# Changing a minibinder against FlgE

The target is the bacterial flagellar hook protein FlgE.

Target sequence: MISGISSSLSGLSAFTRTLSNTANNIANVNTDGYKRTRATIVEDTNGLPEVSIEKRDTPGSIIQETDGTLRELSNVELAEEFPRMIISQRGYEANINALKVEGEMIGSLLDIIG

Starting binder: DDDDEDEEESLLEELLKEKEKEVKKPIKKLAKKARKVLKAPSKSKGDSEEEKEVIRAAELLIKILEEMEETLDSLL

A model of the two together, with the target as the first chain:
Amino acid sequence: MISGISSSLSGLSAFTRTLSNTANNIANVNTDGYKRTRATIVEDTNGLPEVSIEKRDTPGSIIQETDGTLRELSNVELAEEFPRMIISQRGYEANINALKVEGEMIGSLLDIIG
Amino acid sequence: DDDDEDEEESLLEELLKEKEKEVKKPIKKLAKKARKVLKAPSKSKGDSEEEKEVIRAAELLIKILEEMEETLDSLL
Repeated sequence: MISGISSSLSGLSAFTRTLSNTANNIANVNTDGYKRTRATIVEDTNGLPEVSIEKRDTPGSIIQETDGTLRELSNVELAEEFPRMIISQRGYEANINALKVEGEMIGSLLDIIG
Repeated sequence: DDDDEDEEESLLEELLKEKEKEVKKPIKKLAKKARKVLKAPSKSKGDSEEEKEVIRAAELLIKILEEMEETLDSLL
């Protein structure tokens, strides 16, 4: 069985990366032609959390400038990014709490052995 | 044998410090990026409801990142 500490540390990194994905989408909401990405947490070969990034290639809205030129806006949808920010935070905090519990258990074991 | 137990605890602390750096630096970088979104002047006429949503998203992101950094610091 893979150590709970190792799993929790990997989860911290994974949810930080899913938040990074959402933050990059938000930062580029006004970047013409930007295509959002979607981070999904999967298991690696050891059963630890890992992030898979998928580009979402749907077209953005087309607008016409006053001089007649066309712009393609980003395809970022903030309504989707808001809940993903919260999920990333909750996942991150769950792993922090797991590490606190795991650290307390190691401390108790050391007291018994000592 | 007490020396062996101290070495194992020290190794655990080193692993936690390594992961803290791997997580904390990206959190700080993301907060800086989110603040740039709030400060960037808009080329469009920037009082629309869409611009207000961008500002709200950046503000929430900053708040979440600050809370995550505080929570990480509480681990150590």

Nothing here is measured in a lab: every structure and every effect is a computer prediction.

## Mutant 1

Q: What happens if we change the binder's leucine 30 to tyrosine and methionine 68 to lysine?

A: Predicted binding is greatly reduced, with no reliable placement of the binder. In the starting design, Leu30 on the first helix rests against target Ser20 and Ala23, while Met68 on the second meets target Leu19, Gln89 and Tyr92. Extra bulk or a buried charge could be responsible. The start remains the running best.

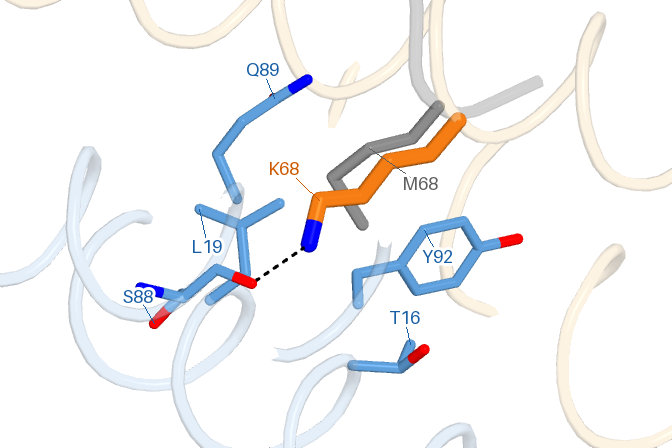
Methionine 68 to lysine near target Leu19, Gln89 and Tyr92, with the old side chain gray, the new orange and the target blue. These views use one predicted model apiece and draw its polar contacts as dashes; the discussion ignores those that don't recur across predictions.

## Mutant 2

Q: How does glutamate 22 to arginine fare on the binder's first helix?

A: Predicted binding is improved, making this the running best. Glu22 grazes target Ser13, and the longer arginine also brushes Ser10. Elsewhere, binder Leu75 gains target Ile96, while binder Glu5 and Leu12 lose their contacts. These shifts do not clearly explain the gain.

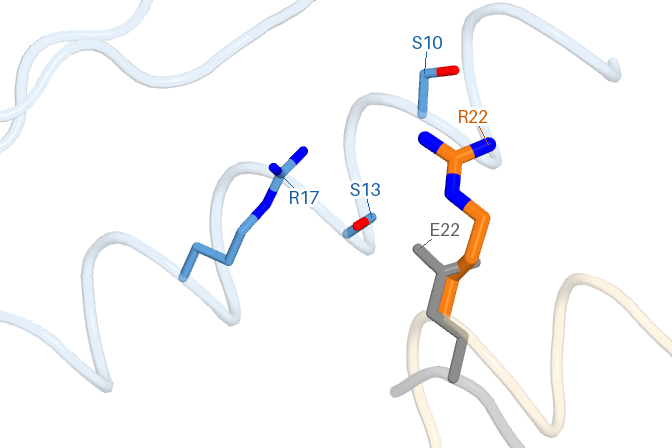
Glutamate 22 to arginine beside target Ser10, Ser13 and Arg17.

## Mutant 3

Q: What about glutamate 50 to lysine with threonine 71 to glutamine, both on the second helix?

A: The pair is computed to be favorable and is carried forward. Glu50 has no lasting partner, whereas lysine just reaches target Val29 and Asn30 in a loop. Gln71 keeps threonine's contact with target Ile96 and adds a hydrogen bond to Glu93. Longer reach may help at either position.

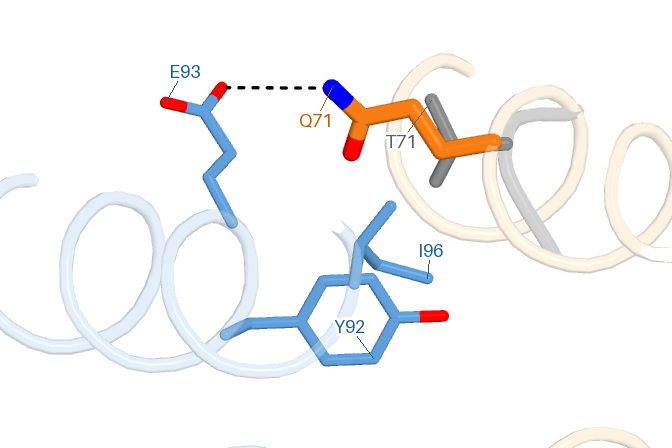
Threonine 71 to glutamine beside target Tyr92, Glu93 and Ile96.

## Mutant 4

Q: Suppose we change glutamate 18 to leucine and leucine 65 to isoleucine?

A: Predicted binding is essentially unchanged, so the running best stands. On the first helix, Leu18 lies against target Leu9 just as glutamate does. On the second, Ile65 meets target Leu19 more loosely than leucine does. Both changes may be neutral, or they may cancel.

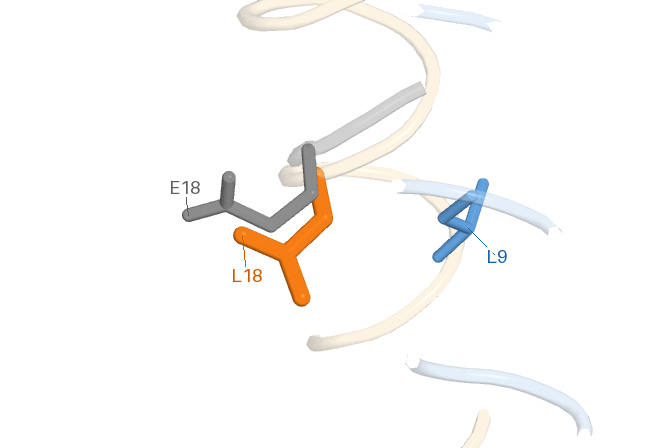
Glutamate 18 to leucine beside target Leu9.

## Mutant 5

Q: What does valine 23 to glutamate do?

A: It reduces predicted binding and is dropped. Binder Val23 nestles against target Leu12, Ser13 and Tyr92. Glutamate trades that packing for hydrogen bonds to target Ser13 and Thr16, and neighboring binder Arg22 loses its bonds to target Ser10 and Ser13. The new bonds probably cannot repay the cost of drawing a charge out of water.

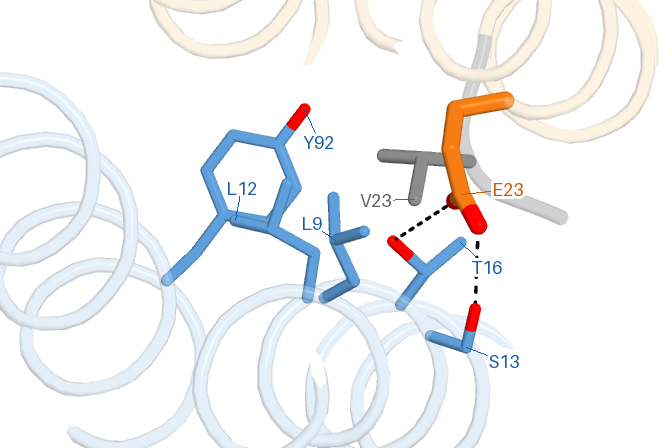
Valine 23 to glutamate among target Leu12, Ser13, Thr16 and Tyr92.

## Mutant 6

Q: And valine 54 to aspartate, on the second helix?

A: This is computed to be strongly unfavorable and is set aside. Val54 lightly touches target Val29, Asn30 and Leu78; aspartate keeps only Asn30, through a hydrogen bond. A carboxylate seems poorly suited to such hydrophobic neighbors, even where contact is light.

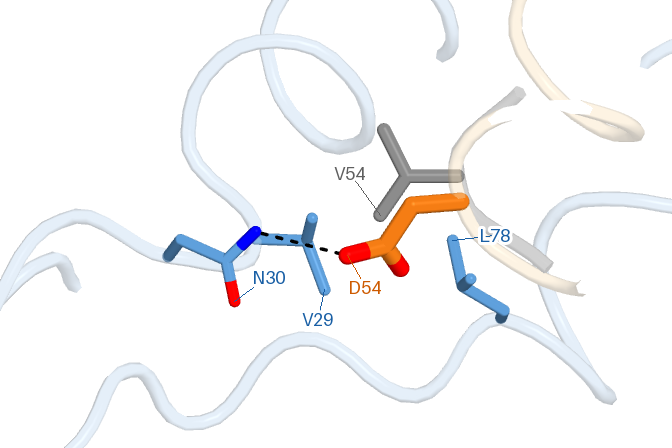
Valine 54 to aspartate near target Val29, Asn30 and Leu78.

## Mutant 7

Q: What follows from glutamate 53 to tyrosine plus leucine 72 to proline?

A: Predicted binding is sharply reduced, no dependable complex emerges, and the running best stays. There, Glu53 leans on target Leu78, and Leu72 skims target Leu12, Tyr92 and Ile96. Proline lacks the backbone hydrogen a helix needs and may distort the second helix, though the tyrosine could also contribute.

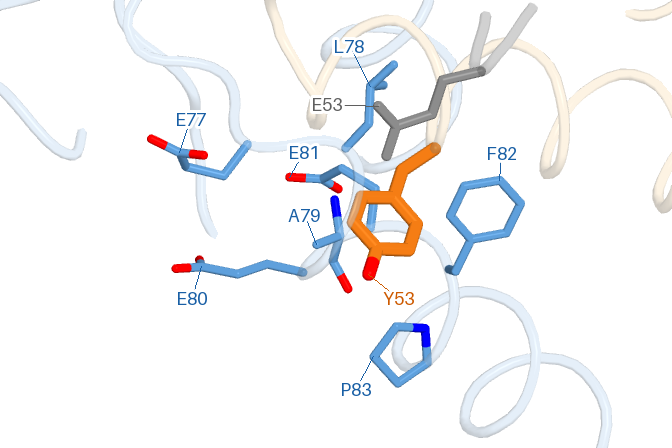
Glutamate 53 to tyrosine near target Leu78 and Phe82, with the mutant laid onto the earlier design's pose.

## Mutant 8

Q: How about valine 37 to threonine and methionine 68 to leucine?

A: Predicted binding is much reduced, and neither change is kept. On the first helix, Thr37 loses valine's contact with target Ala27. Met68 spans target Thr16, Leu19 and Tyr92, with a backbone hydrogen bond to Tyr92, but leucine retains only the Tyr92 packing. Methionine's flexible length may matter, although both sites lose contact.

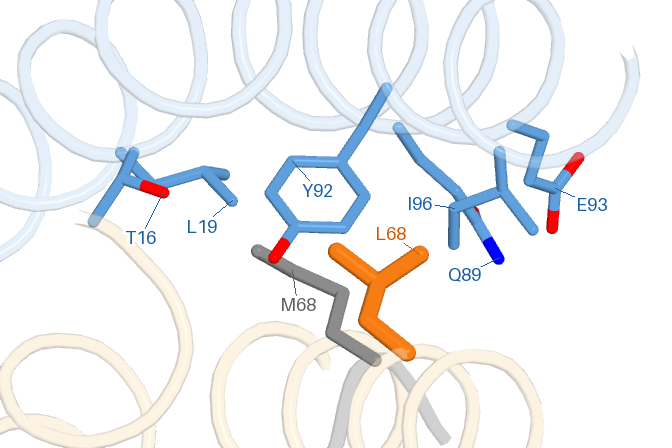
Methionine 68 to leucine near target Thr16, Leu19 and Tyr92.

## Mutant 9

Q: What if isoleucine 64 goes to leucine and leucine 75 to glutamate?

A: The combination is computed to be very unfavorable and is discarded. Leu64 preserves isoleucine's packing against target Met85 and Gln89, though binder Glu67 loses its hydrogen bond to Gln89. In the binder's tail, Glu75 keeps target Leu99 and Lys100 but gives up Ile96. Lost hydrophobic cover there is one plausible cause.

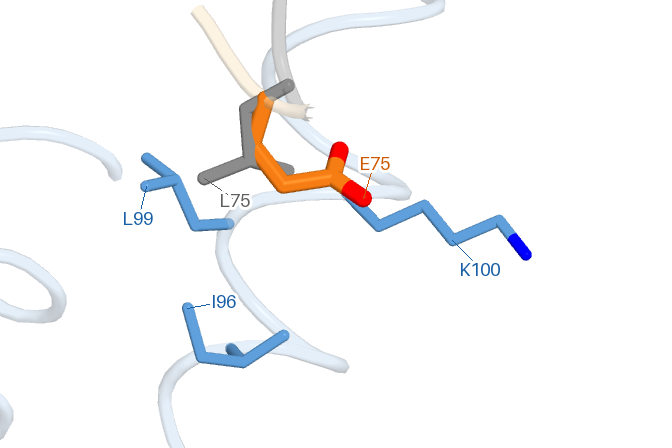
Leucine 75 to glutamate beside target Ile96, Leu99 and Lys100.

## Mutant 10

Q: Where do arginine 22 to leucine and alanine 57 to proline take us?

A: To greatly reduced predicted binding, so the running best holds. Leucine cannot reproduce Arg22's hydrogen bonds to target Ser10 and Ser13, and only grazes Ser13. Pro57 keeps alanine's partners, target Ile26 and Phe82, and adds Leu78, but may strain the second helix. Either change could account for the loss.

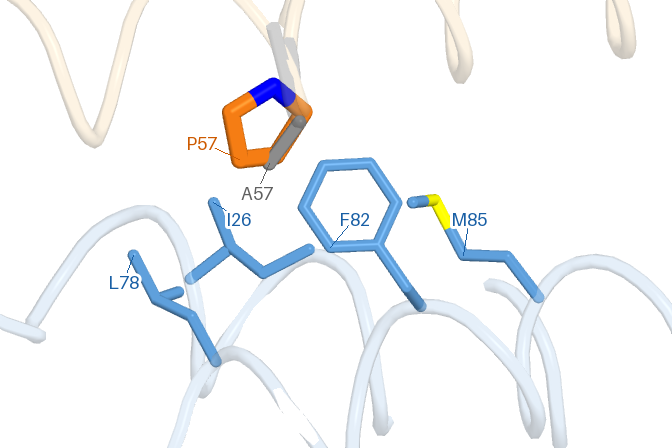
Alanine 57 to proline among target Ile26, Leu78 and Phe82.

## Mutant 11

Q: What comes of alanine 57 to valine with methionine 68 to asparagine?

A: Predicted binding is again heavily reduced, and both are dropped. Val57 meets target Ile26 and Phe82, as alanine does. Asn68 retains target Tyr92 and hydrogen-bonds to Gln89, but misses Thr16 and Leu19. The binder shifts, and its Leu61 also leaves target Leu19. Crowding at 57 or a gap at 68 could explain this.

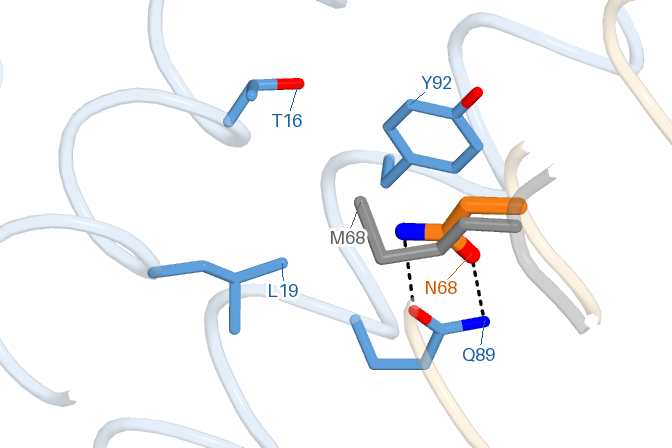
Methionine 68 to asparagine near target Leu19, Gln89 and Tyr92.

## Mutant 12

Q: What does leucine 30 to asparagine do alone?

A: Predicted binding is about unchanged, and the running best keeps its leucine. That side chain touches target Leu19 and Ser20; asparagine instead sits against Ser20 and Ala23, hydrogen-bonding to the serine. This site apparently accepts a neutral polar residue of similar size.

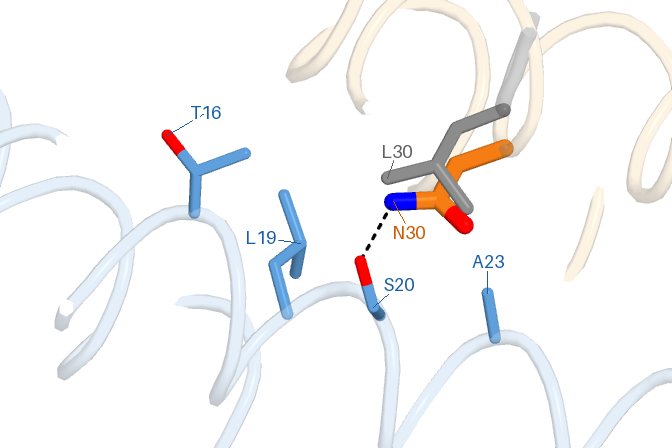
Leucine 30 to asparagine beside target Leu19, Ser20 and Ala23.

## Mutant 13

Q: Now consider leucine 30 to isoleucine with lysine 33 to leucine. What happens?

A: Predicted binding is improved, and this mutant becomes the running best. Ile30 keeps target Ser20 but lets go of Leu19. A helical turn away, Lys33 scarcely reaches target Asn24, whereas leucine settles against Ala23, Asn24 and Ala27. Those small alanines plausibly leave room for a hydrophobic side chain, though neither change is tested alone.

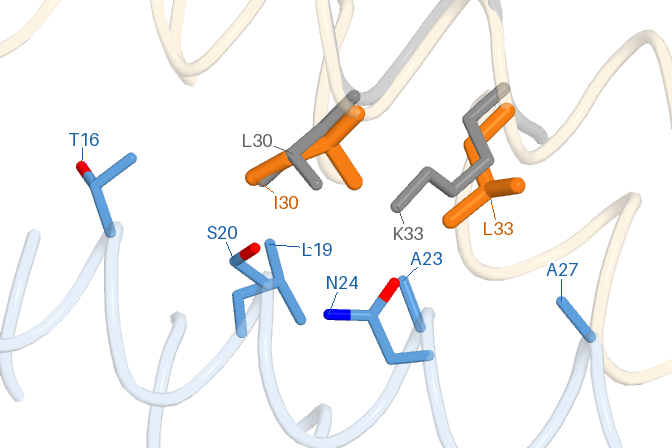
Leucine 30 to isoleucine and lysine 33 to leucine along target Ser20, Ala23, Asn24 and Ala27.

## Mutant 14

Q: How does valine 23 to glutamate behave alongside isoleucine 27 to phenylalanine?

A: The pair is computed to be unfavorable and is not kept. Phe27 adds target Thr16 to isoleucine's contact with Tyr92. Glu23 bonds to target Ser13 and Thr16 but loses Tyr92, and binder Arg22 again loses its serine bonds. This resembles glutamate's effect alone, so phenylalanine's contribution is unclear.

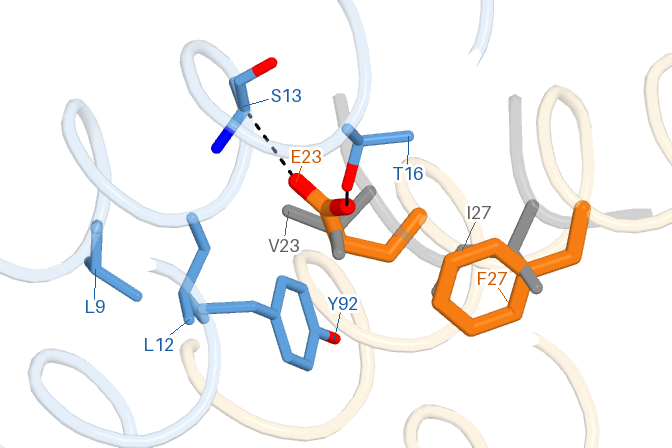
Valine 23 to glutamate and isoleucine 27 to phenylalanine near target Ser13, Thr16 and Tyr92.

## Mutant 15

Q: What about alanine 40 to lysine and valine 54 to threonine?

A: Predicted binding is effectively unchanged, leaving the running best in place. On the first helix, Ala40 has no consistent partner, and lysine merely brushes target Asn30. Thr54 touches target Val29 instead of Leu78. Unlike aspartate, threonine is uncharged and shaped like valine, which may be why it is tolerated.

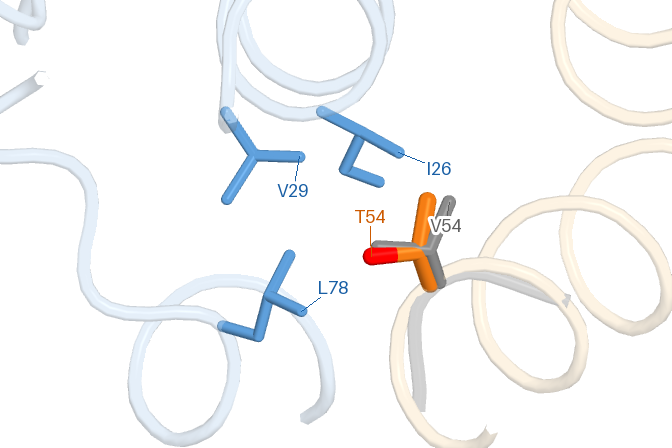
Valine 54 to threonine near target Ile26, Val29 and Leu78.

## Mutant 16

Q: What is the effect of glutamate 8 to isoleucine, early in the first helix?

A: The change is computed to be roughly neutral and is not adopted. Glutamate grazes target Leu110, and isoleucine packs against it. A hydrophobic contact this peripheral seems to add little.

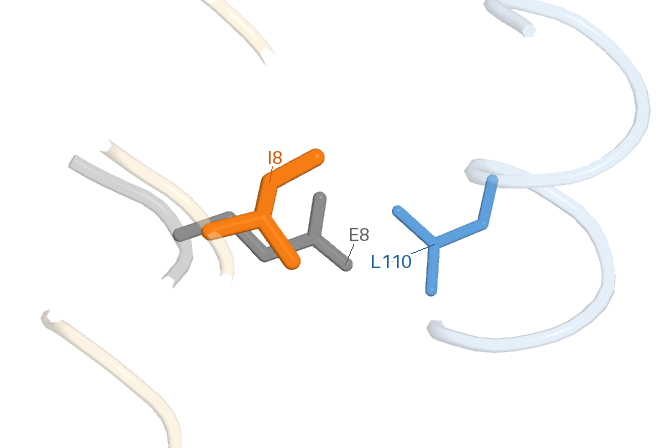
Glutamate 8 to isoleucine beside target Leu110.

## Mutant 17

Q: What happens with valine 23 to glutamate plus leucine 61 to alanine?

A: Predicted binding is drastically reduced, and the model finds no convincing arrangement. In the running best, Val23 meets target Leu12, Ser13 and Tyr92, while Leu61 on the second helix bridges target Leu19, Ala23 and Met85. Glutamate alone costs less in Mutant 5, on an earlier design, suggesting that removing leucine's bulk adds to the damage. Neither change is kept.

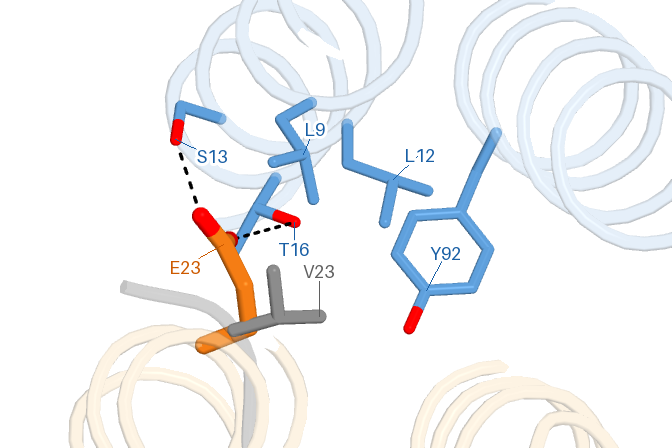
Valine 23 to glutamate near target Leu12, Ser13 and Tyr92.

## What FlgE wants from a binder

The overall best is Mutant 13, with predicted binding greatly improved over the start and a confidently modelled interface. It carries glutamate 22 to arginine, leucine 30 to isoleucine, lysine 33 to leucine, glutamate 50 to lysine and threonine 71 to glutamine.

Final binder: DDDDEDEEESLLEELLKEKEKRVKKPIKKIAKLARKVLKAPSKSKGDSEKEKEVIRAAELLIKILEEMEEQLDSLL

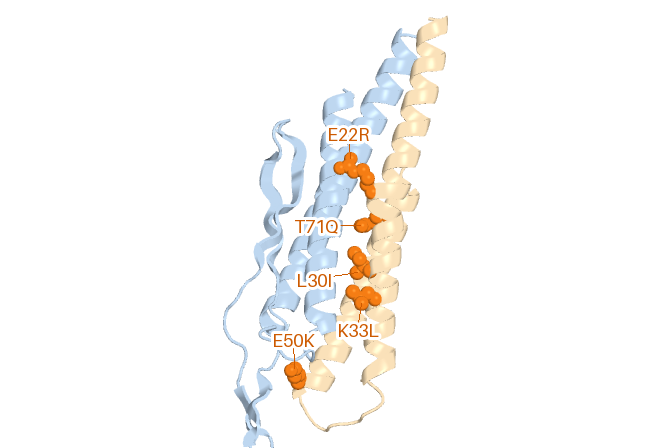
The whole final complex, with the target pale blue, the binder pale orange and the changed side chains as orange spheres.

The predictions favor two binder helices laying hydrophobic side chains along the target's helices. On the first, Val23 meets target Leu12 and Tyr92, while Leu33 and Val37 cover target Ala27. On the second, small Ala57 faces target Ile26 and Phe82, Leu61 bridges target Leu19 and Met85, and long, flexible Met68 reaches target Leu19 and Tyr92. In the tail, Leu75 covers target Ile96 and Leu99. Apart from Val23, these preferences are inferred from paired changes.

Long polar side chains appear to suit the margins: binder Arg22 by target Ser10 and Ser13, Lys50 by target Asn30, and Gln71 by target Glu93 and Ile96. Binder positions 30 and 54 tolerate neutral polar residues of similar size.

The predictions most clearly disfavor glutamate at binder position 23 and aspartate at 54, despite the hydrogen bonds they form. Less directly, they argue against proline in the second helix, shrinking Leu61, replacing Met68 or putting a negative charge at 75.